Redesigning a minibinder for a DUF4890 domain-containing protein

The target is a DUF4890 domain-containing protein from Paludibacter: MKAIKYTIIIVFSLLSNLISAQNKGNSSKVDEMHAQKWQYMVEQSDLSQKEVELIQPVFMEYEKAVWKQHAKNREFFRSARNKDKNVKPNYSELNDCYAEIELIQAQQFKAYHLKLRKLLSPEILYKYYKAEREFKRKLLQDYPGRTGHGERH

The starting minibinder is: MSINLSELTEEEIDQIAEIIVKYINNDDDDDEDVNVGMYIIERLLPESTLFEIYDFAYNYDPEESGKPAEEASREFLLELRKR

Folding the sequences together gives this model.
């Protein structure tokens, strides 16, 4: 069982890299999280119906791109390191990842900001970003750590 | 805009620790629960803090540490928060 499982995991891991790239864009938990976030953003930013229609595609495009980028970042961190602790990490890849992540995320956010500022008043955009920050904290607070199995005793 | 560890409550630190433990124990990049947990902290925390978390998770060894992942992760986060 374990030897068969280990062999299957190796083959599945190679296939999973291709499937993971596709599935990360289609995960039902991620889609639910984006929908939940969108509802929160609309309510907490006081978006008008017109603003909702204009912003929703911009929001969804950004959030999906950020999700994909973080998944890619996790793949880089794993690929630069080895589970055998006697094998040194690929420090060149780690250094490149560190530098690249900060730049890419700033570029993604700035492009997003430039789209949003064309569509929202400065006051509404300020509320929008405040709602974003509060939602991040709400997600952490609601994370099902010790109670993630459902009922508490 | 990122939130520093110093702004977080001990309960929030405990939840980040739980996320890190699941990440340490994860063999599969496709684990949706692990990936969503990591994404939550990746959107919350500054990049410099995230790099420390990844380094901790990679280097954690229960035999070398003498502590289970849960205790080690919490101590790591509390120490990092002091900075």
């Amino acid at each position: 069982m374990k030897a068969i499982k280990y062999t299957i995991i190796i083959v599945f891991s190679l296939l999973s890299n291709l499937i993971s790239a596709q599935n990360k864009g289609n995960s039902s938990k991620v889609d639910e999280m984006h929908a939940q976030k969108w509802q929160y953003m609309v309510e907490q930013s006081d978006l008008s119906q017109k603003e909702v229609e204009l912003i929703q595609p911009v929001f969804m495009e950004y959030e999906k791109a950020v999700w994909k980028q973080h998944a890619k970042n996790r793949e880089f961190f794993r690929s630069a390191r080895n589970k055998d602790k006697n094998v040194k990490p690929n420090y060149s890849e780690l250094n490149d990842c560190y530098a690249e992540i900060e730049l890419i995320q700033a570029q993604q956010f700035k492009a997003y900001h430039l789209k949003l500022r064309k569509l929202l008043s400065p006051e509404i955009l300020y509320k929008y970003y405040k709602a974003e920050r509060e939602f991040k904290r709400k997600l952490l607070q609601d994370y099902p750590g010790r109670t993630g199995h459902g009922e508490r005793h | 805009m990122s939130i520093n560890l110093s702004e977080l409550t001990e309960e929030e630190i405990d939840q980040i620790a739980e996320i890190i433990v699941k990440y340490i124990n994860n063999d599969d990049d496709d684990d949706e629960d692990v990936n969503v947990g990591m994404y939550i902290i990746e959107r919350l925390l500054p990049e410099s803090t995230l790099f420390e978390i990844y380094d901790f998770a990679y280097n954690y060894d229960p035999e070398e540490s003498g502590k289970p992942a849960e205790e080690a992760s919490r101590e790591f986060l509390l120490e990092l928060r002091k900075r």

All structures and outcomes here are computed rather than measured, with each change judged from a predicted complex.

The first mutant is Y39E+E42R, in the binder's second helix. Y39 rests against target M33, V66, W67 and H70, while E42 touches target H70 and forms a salt bridge with R74. Is this mutant worth making for tighter binding? Prediction: no, it probably binds far worse, so the starting design remains the running best. E39 gains a hydrogen bond to target H70 but loses M33 and V66, and R42 loses the salt bridge. Putting a charge on a hydrophobic patch and reversing one beside an arginine could both be costly.

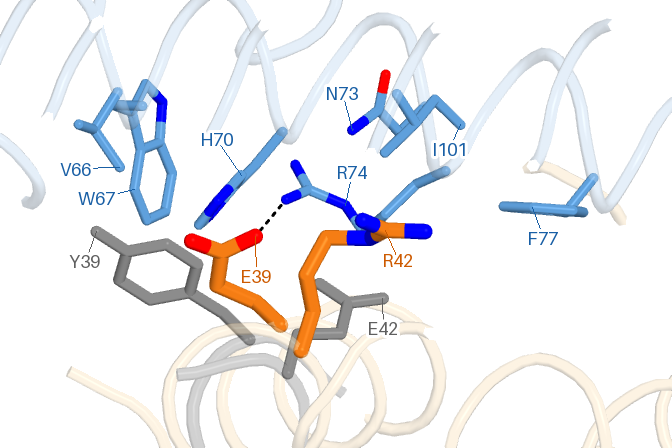
Y39E+E42R near target V66, W67, H70 and R74, with old side chains gray, new ones orange and target residues blue. These views use one predicted model apiece and draw its polar contacts as dashes; the text goes by what most predictions agree on, which may be fewer bonds.

In Q15K+P62E, the first-helix residue Q15 starts out hydrogen bonded to the target backbone at L140, Q141 and Y143, while loop residue P62 has no lasting contact. Will the target be bound less tightly? Prediction: no, more tightly, and this becomes the running best. K15 keeps the bonds to target Q141 and Y143 and lies against L140 and Y143. E62 stays clear of the target, so lysine's long, amine-tipped chain is the likelier contributor, though it is not tested alone.

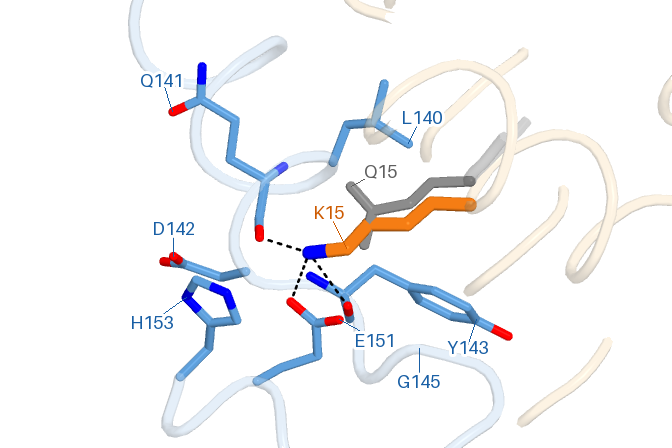
Q15K beside target L140, Q141 and Y143.

E32Y+N35M alters the second helix, where E32 touches target S28 and K29, bonding to the latter's backbone, and N35 touches target W67. Is it likely to harm binding? Prediction: yes, likely harmful, so it is dropped. Y32 merely leans on target K29, M35 turns to target N26, and binder D33 loses its salt bridge with K29. Weaker polar pairing around that lysine may be responsible.

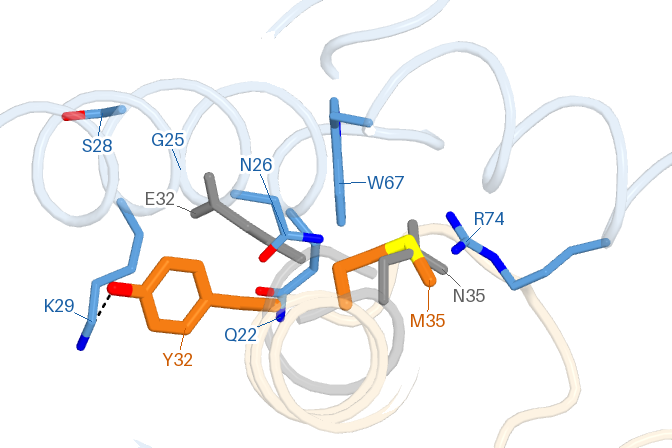
E32Y+N35M near target N26, S28, K29 and W67.

I3W+I40W enlarges two isoleucines: I3, in the opening loop against target R133 and R137, and I40, in the second helix against target L139 and L140. Does it merit synthesis? Prediction: no, it probably binds worse. W3 adds target E134 and a bond to R133's backbone, while W40 exchanges target L140 for M33 and Y143. Binder N35 and V36 lose target W67, suggesting that extra bulk unsettles the helix.

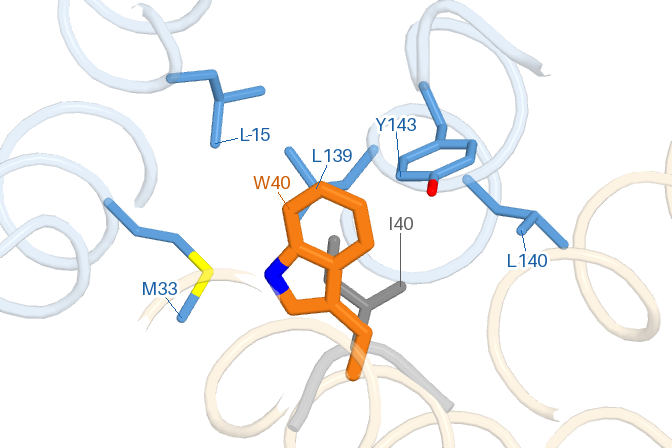
I40W among target M33, L139, L140 and Y143.

I3Y+E47N revisits I3, still against target R133 and R137, and changes third-helix E47, which touches target I101 and E102 and bonds to Q105. Will binding loosen? Prediction: no, it tightens, and both replacements join the running best. Y3 adds a hydrogen bond to target R133's backbone, and N47 bonds to target E102 and Q105. Removing a negative charge beside E102 plausibly helps, but the two effects cannot be separated.

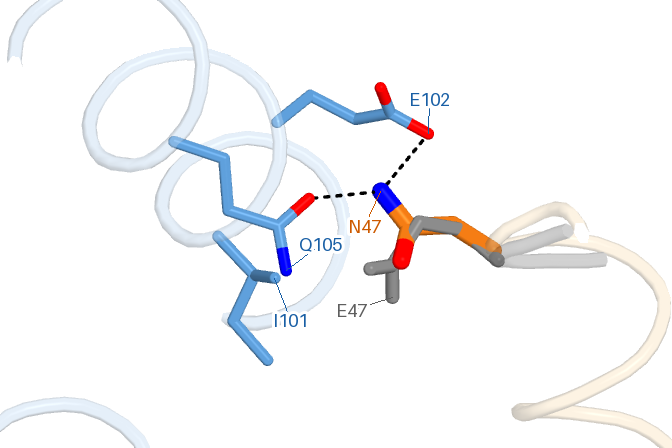
E47N beside target I101, E102 and Q105.

Y23D+D30Y swaps two side chains. First-helix Y23 grazes target F77, R78 and R81, and loop residue D30 forms a salt bridge with R78. Is the swap damaging? Prediction: no, likely neutral, and the running best stays. D23 pairs with target R78 and R81, while Y30 only brushes the target. The new salt bridges may simply offset the lost one.

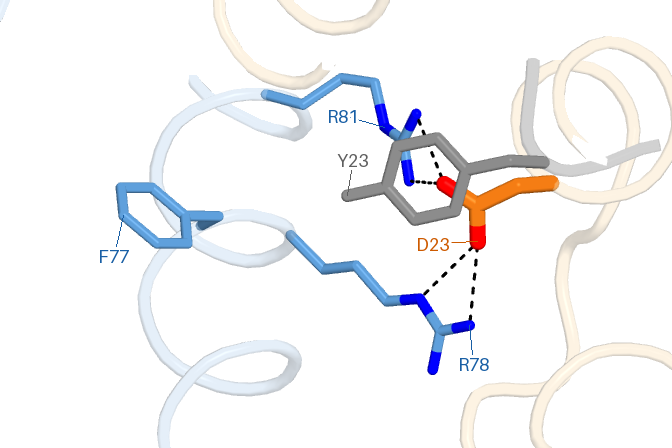
Y23D near target F77, R78 and R81.

L44H+D61E changes second-helix L44, which sits against target K136 and R137, and loop residue D61, which skims target K85. Is it worth making? Prediction: no, it probably binds far worse. H44 bonds to target K136's backbone and touches R137 and L140, and E61 gains a salt bridge with target K85. However, binder N35 loses its bonds to target H70 and R74. A polar ring may fit the hydrocarbon stems of lysine and arginine less well than leucine does.

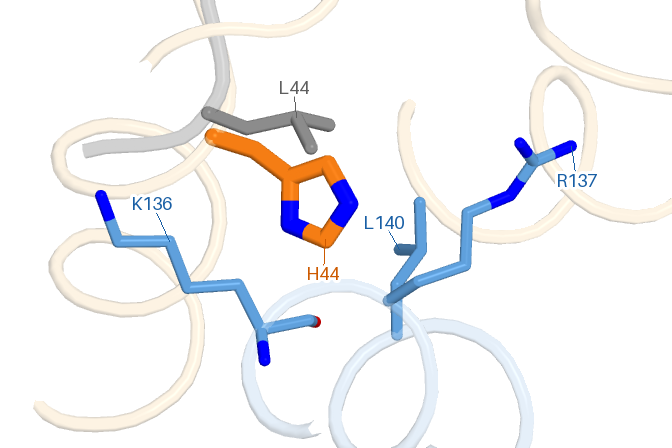
L44H against target K136, R137 and L140.

E18F+K22M removes two charges from the first helix. E18 bonds to target R146's backbone, and K22 lightly touches target Y143 and P144. Will the target be held less tightly? Prediction: no, about equally tightly. F18 lies along target Y143, G145 and R146, and M22 also meets Y143. Extra packing on this loop may only repay the lost bond, and neither replacement is kept.

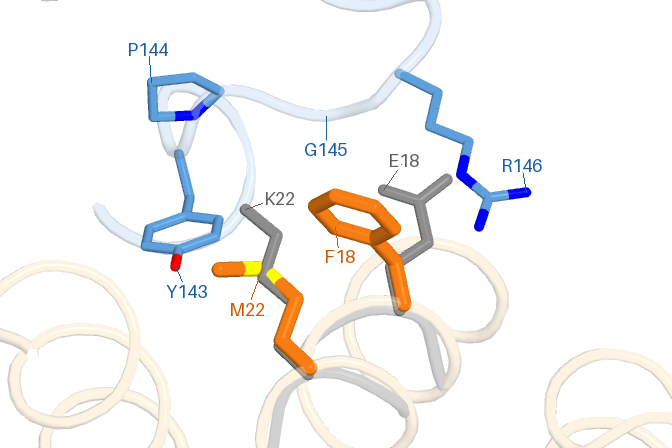
E18F+K22M along target Y143, P144, G145 and R146.

K22D+V36I reverses that lightly engaged lysine's charge and enlarges second-helix V36, which touches target W67. Is binding likely to suffer? Prediction: no, the effect looks neutral. D22 bonds to target Y143, and I36 adds target K29 and V30, but binder K15 and D33 each lose a hydrogen bond. Gains and losses may cancel, and the running best stands.

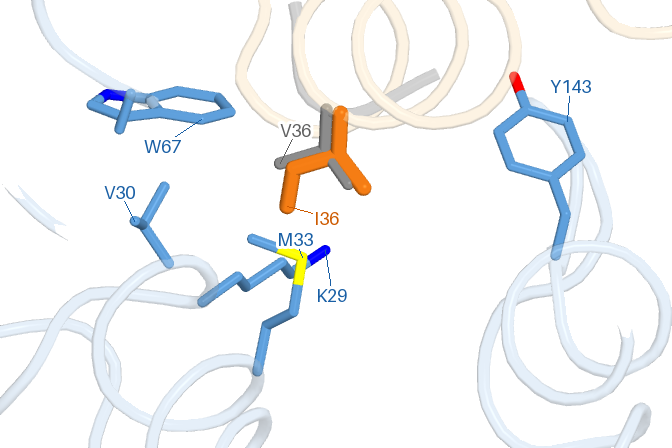
V36I near target K29, V30 and W67.

N47F+Y58N alters the third helix, where N47 bonds to target E102 and Q105 and Y58 rests on target A80 and R81. Is it worth synthesizing? Prediction: probably not; binding looks unchanged. F47 settles against target F77, Y98, I101 and E102, and N58 bonds to the target backbone at F77 and N82. Hydrophobic packing and hydrogen bonding may substitute for each other here.

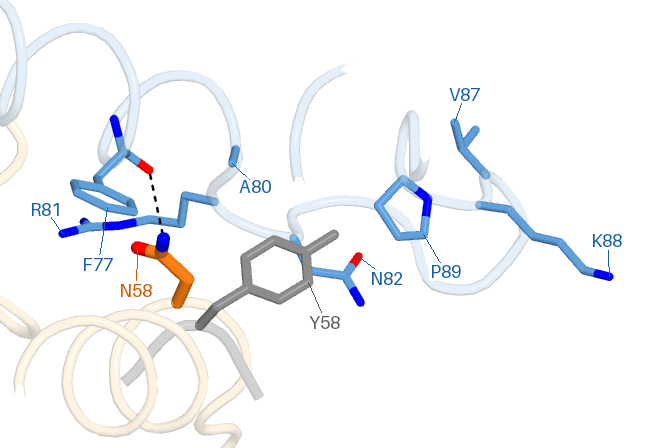
Y58N near target F77, A80, R81 and N82.

Y3Q+N35Q replaces Y3, which contacts target R133 and R137, and N35, now bonded to target H70 and R74. Will the grip weaken? Prediction: no, it stays about the same, as does the running best. Q3 hardly reaches target R137, while Q35 touches target W67 and R74. The tyrosine seems dispensable, unless Q35 compensates for its loss.

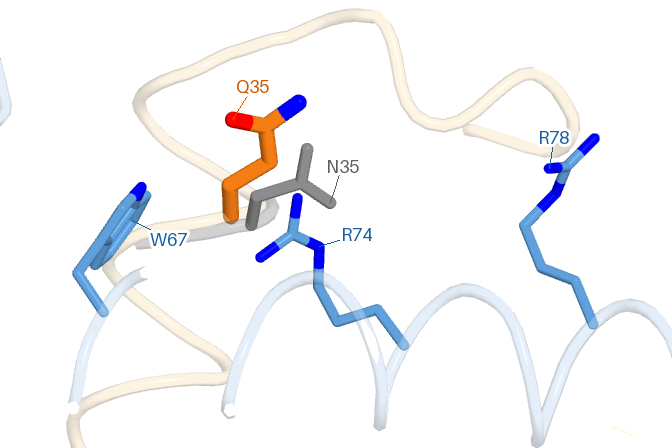
N35Q beside target W67, R74 and R78.

I16L+Y58F changes first-helix I16, against target L140, and Y58, against target A80 and R81. Is it harmful? Prediction: no, likely neutral, and it is not kept. Both new residues retain the same partners, suggesting that neither the branching at position 16 nor the hydroxyl at 58 matters much.

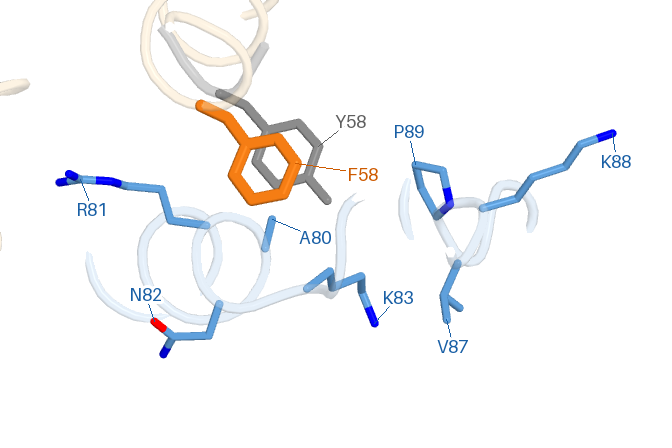
Y58F beside target A80 and R81.

E12D+D28E exchanges acids. First-helix E12 forms a salt bridge with target R137, bonds to Q141 and touches L140, while loop residue D28 has no regular partner. Should it be made for tighter binding? Prediction: probably not; binding looks unchanged. D12 preserves the salt bridge and hydrogen bond, and E28 just grazes target R78. A shorter acid apparently reaches far enough.

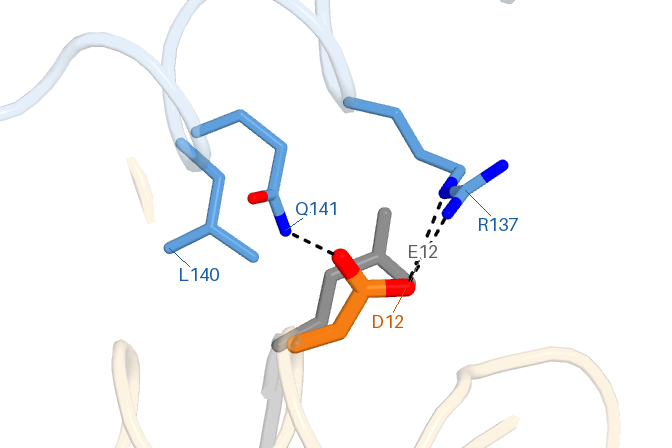
E12D facing target R137, L140 and Q141.

Y54M+Y60F replaces third-helix Y54, which lies on target F77, and loop residue Y60, which makes no consistent contact. Will the target be bound less tightly? Prediction: no, about equally, so the running best stays. The binder shifts, M54 still meets target F77, and F60's backbone bonds to target K85. Methionine may cover that ring adequately.

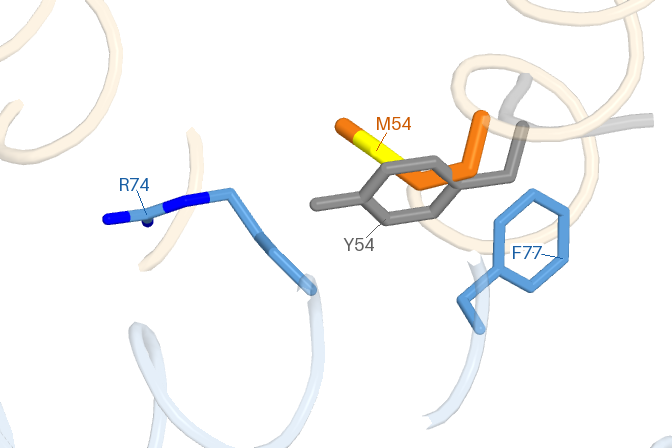
Y54M near target R74 and F77.

L8H+I24T makes two residues more polar. Loop residue L8 brushes target R137, and first-helix I24 bonds through its backbone to target R81. Is this likely to hurt binding? Prediction: yes, likely harmful, and it is discarded. H8 presses against target R137, but T24 disengages, the binder shifts, and its first three residues lose hydrogen bonds. The original side chains may support the binder's own fold, though the contacts cannot establish that.

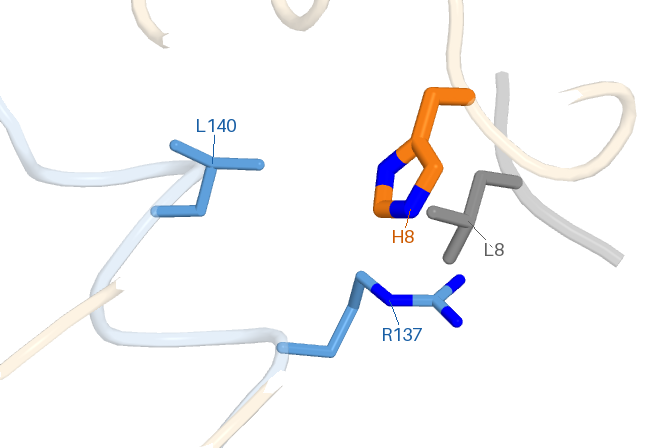
L8H near target R137 and L140.

I24V+F51M trims I24, with its backbone bond to target R81, and replaces third-helix F51, nestled against target F77, Y98 and I101. Is synthesis worthwhile? Prediction: probably not; binding looks unchanged. V24 loses contact, and M51 keeps target F77 and Y98 but not I101. The bond to R81 thus seems expendable, making its loss an unlikely explanation for the previous result.

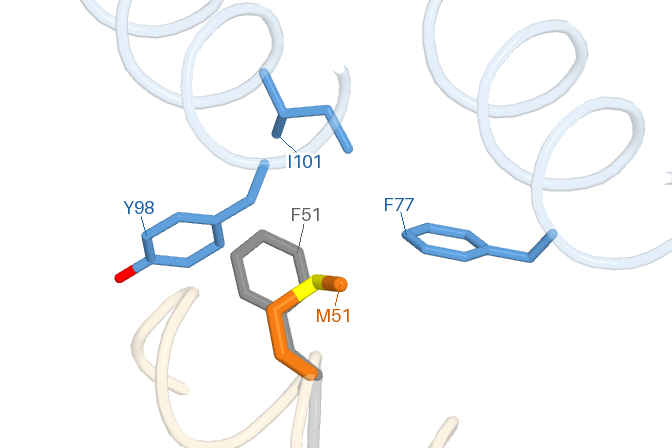
F51M against target F77, Y98 and I101.

E12Q+E32G removes two acids: E12, paired with target R137 and Q141, and E32, against target S28 and K29. Will binding be looser? Prediction: yes, looser, so the running best holds. Q12 touches target R137 and L140 without its salt bridge or hydrogen bond, and G32 offers only a backbone bond to target N26. Either missing carboxylate could account for the decline.

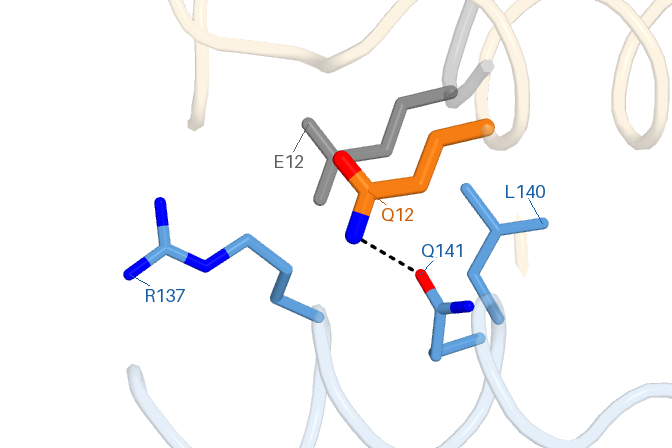
E12Q beside target R137, L140 and Q141.

E12I+Y58L puts aliphatic side chains in place of E12, the partner of target R137 and Q141, and Y58, on target A80 and R81. Is it likely to be harmful? Prediction: yes, severely, and it is dropped. I12 keeps its neighbors but loses the polar bonds, while L58 touches target R81 and P89. Since other mutants tolerate changes at 58, losing the acid at 12 is the likelier cause.

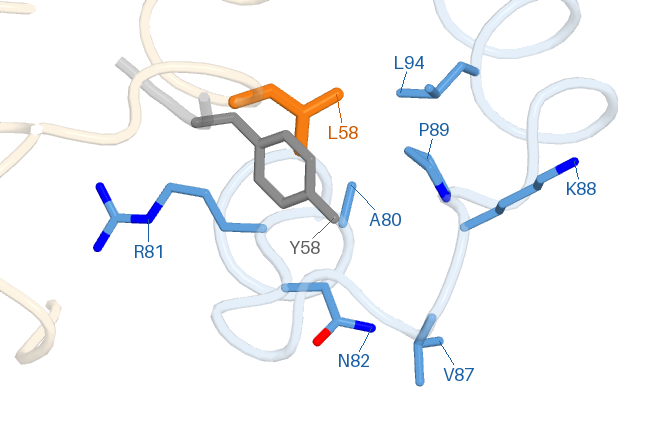
Y58L near target A80, R81 and P89.

The best design overall carries I3Y+Q15K+E47N+P62E and is predicted to bind far better than the start: MSYNLSELTEEEIDKIAEIIVKYINNDDDDDEDVNVGMYIIERLLPNSTLFEIYDFAYNYDEEESGKPAEEASREFLLELRKR

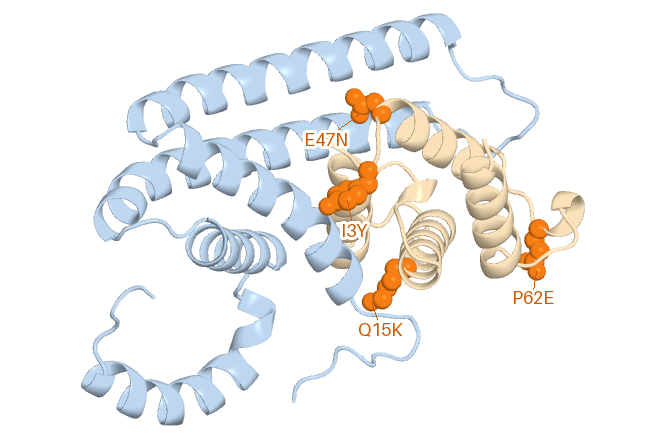
The whole final complex, with the target pale blue, the binder pale orange and side chains that differ from the start as orange spheres.

Because replacements come in pairs, lessons about single positions are inferences. The predictions favor acids facing the target's basic residues: glutamate or aspartate at binder position 12 for R137, and the acidic pair at 32 and 33 for K29. They also favor keeping the second helix's hydrophobic face, with Y39 on the target patch around V66 and W67, I40 on target L139 and L140, and L44 along target K136 and R137. Lysine at 15 appears to suit the target backbone near Q141, and an uncharged residue at 47 suits the neighborhood of target E102.

Binder positions 51 and 54 accept an aromatic ring or methionine against target F77, while 18, 22 and 58 look permissive. The changes to avoid are those in mutants predicted to bind worse: removing the acids at 12, 32 or 42, charging 39, enlarging 40 to tryptophan, or making 8, 24 or 44 polar.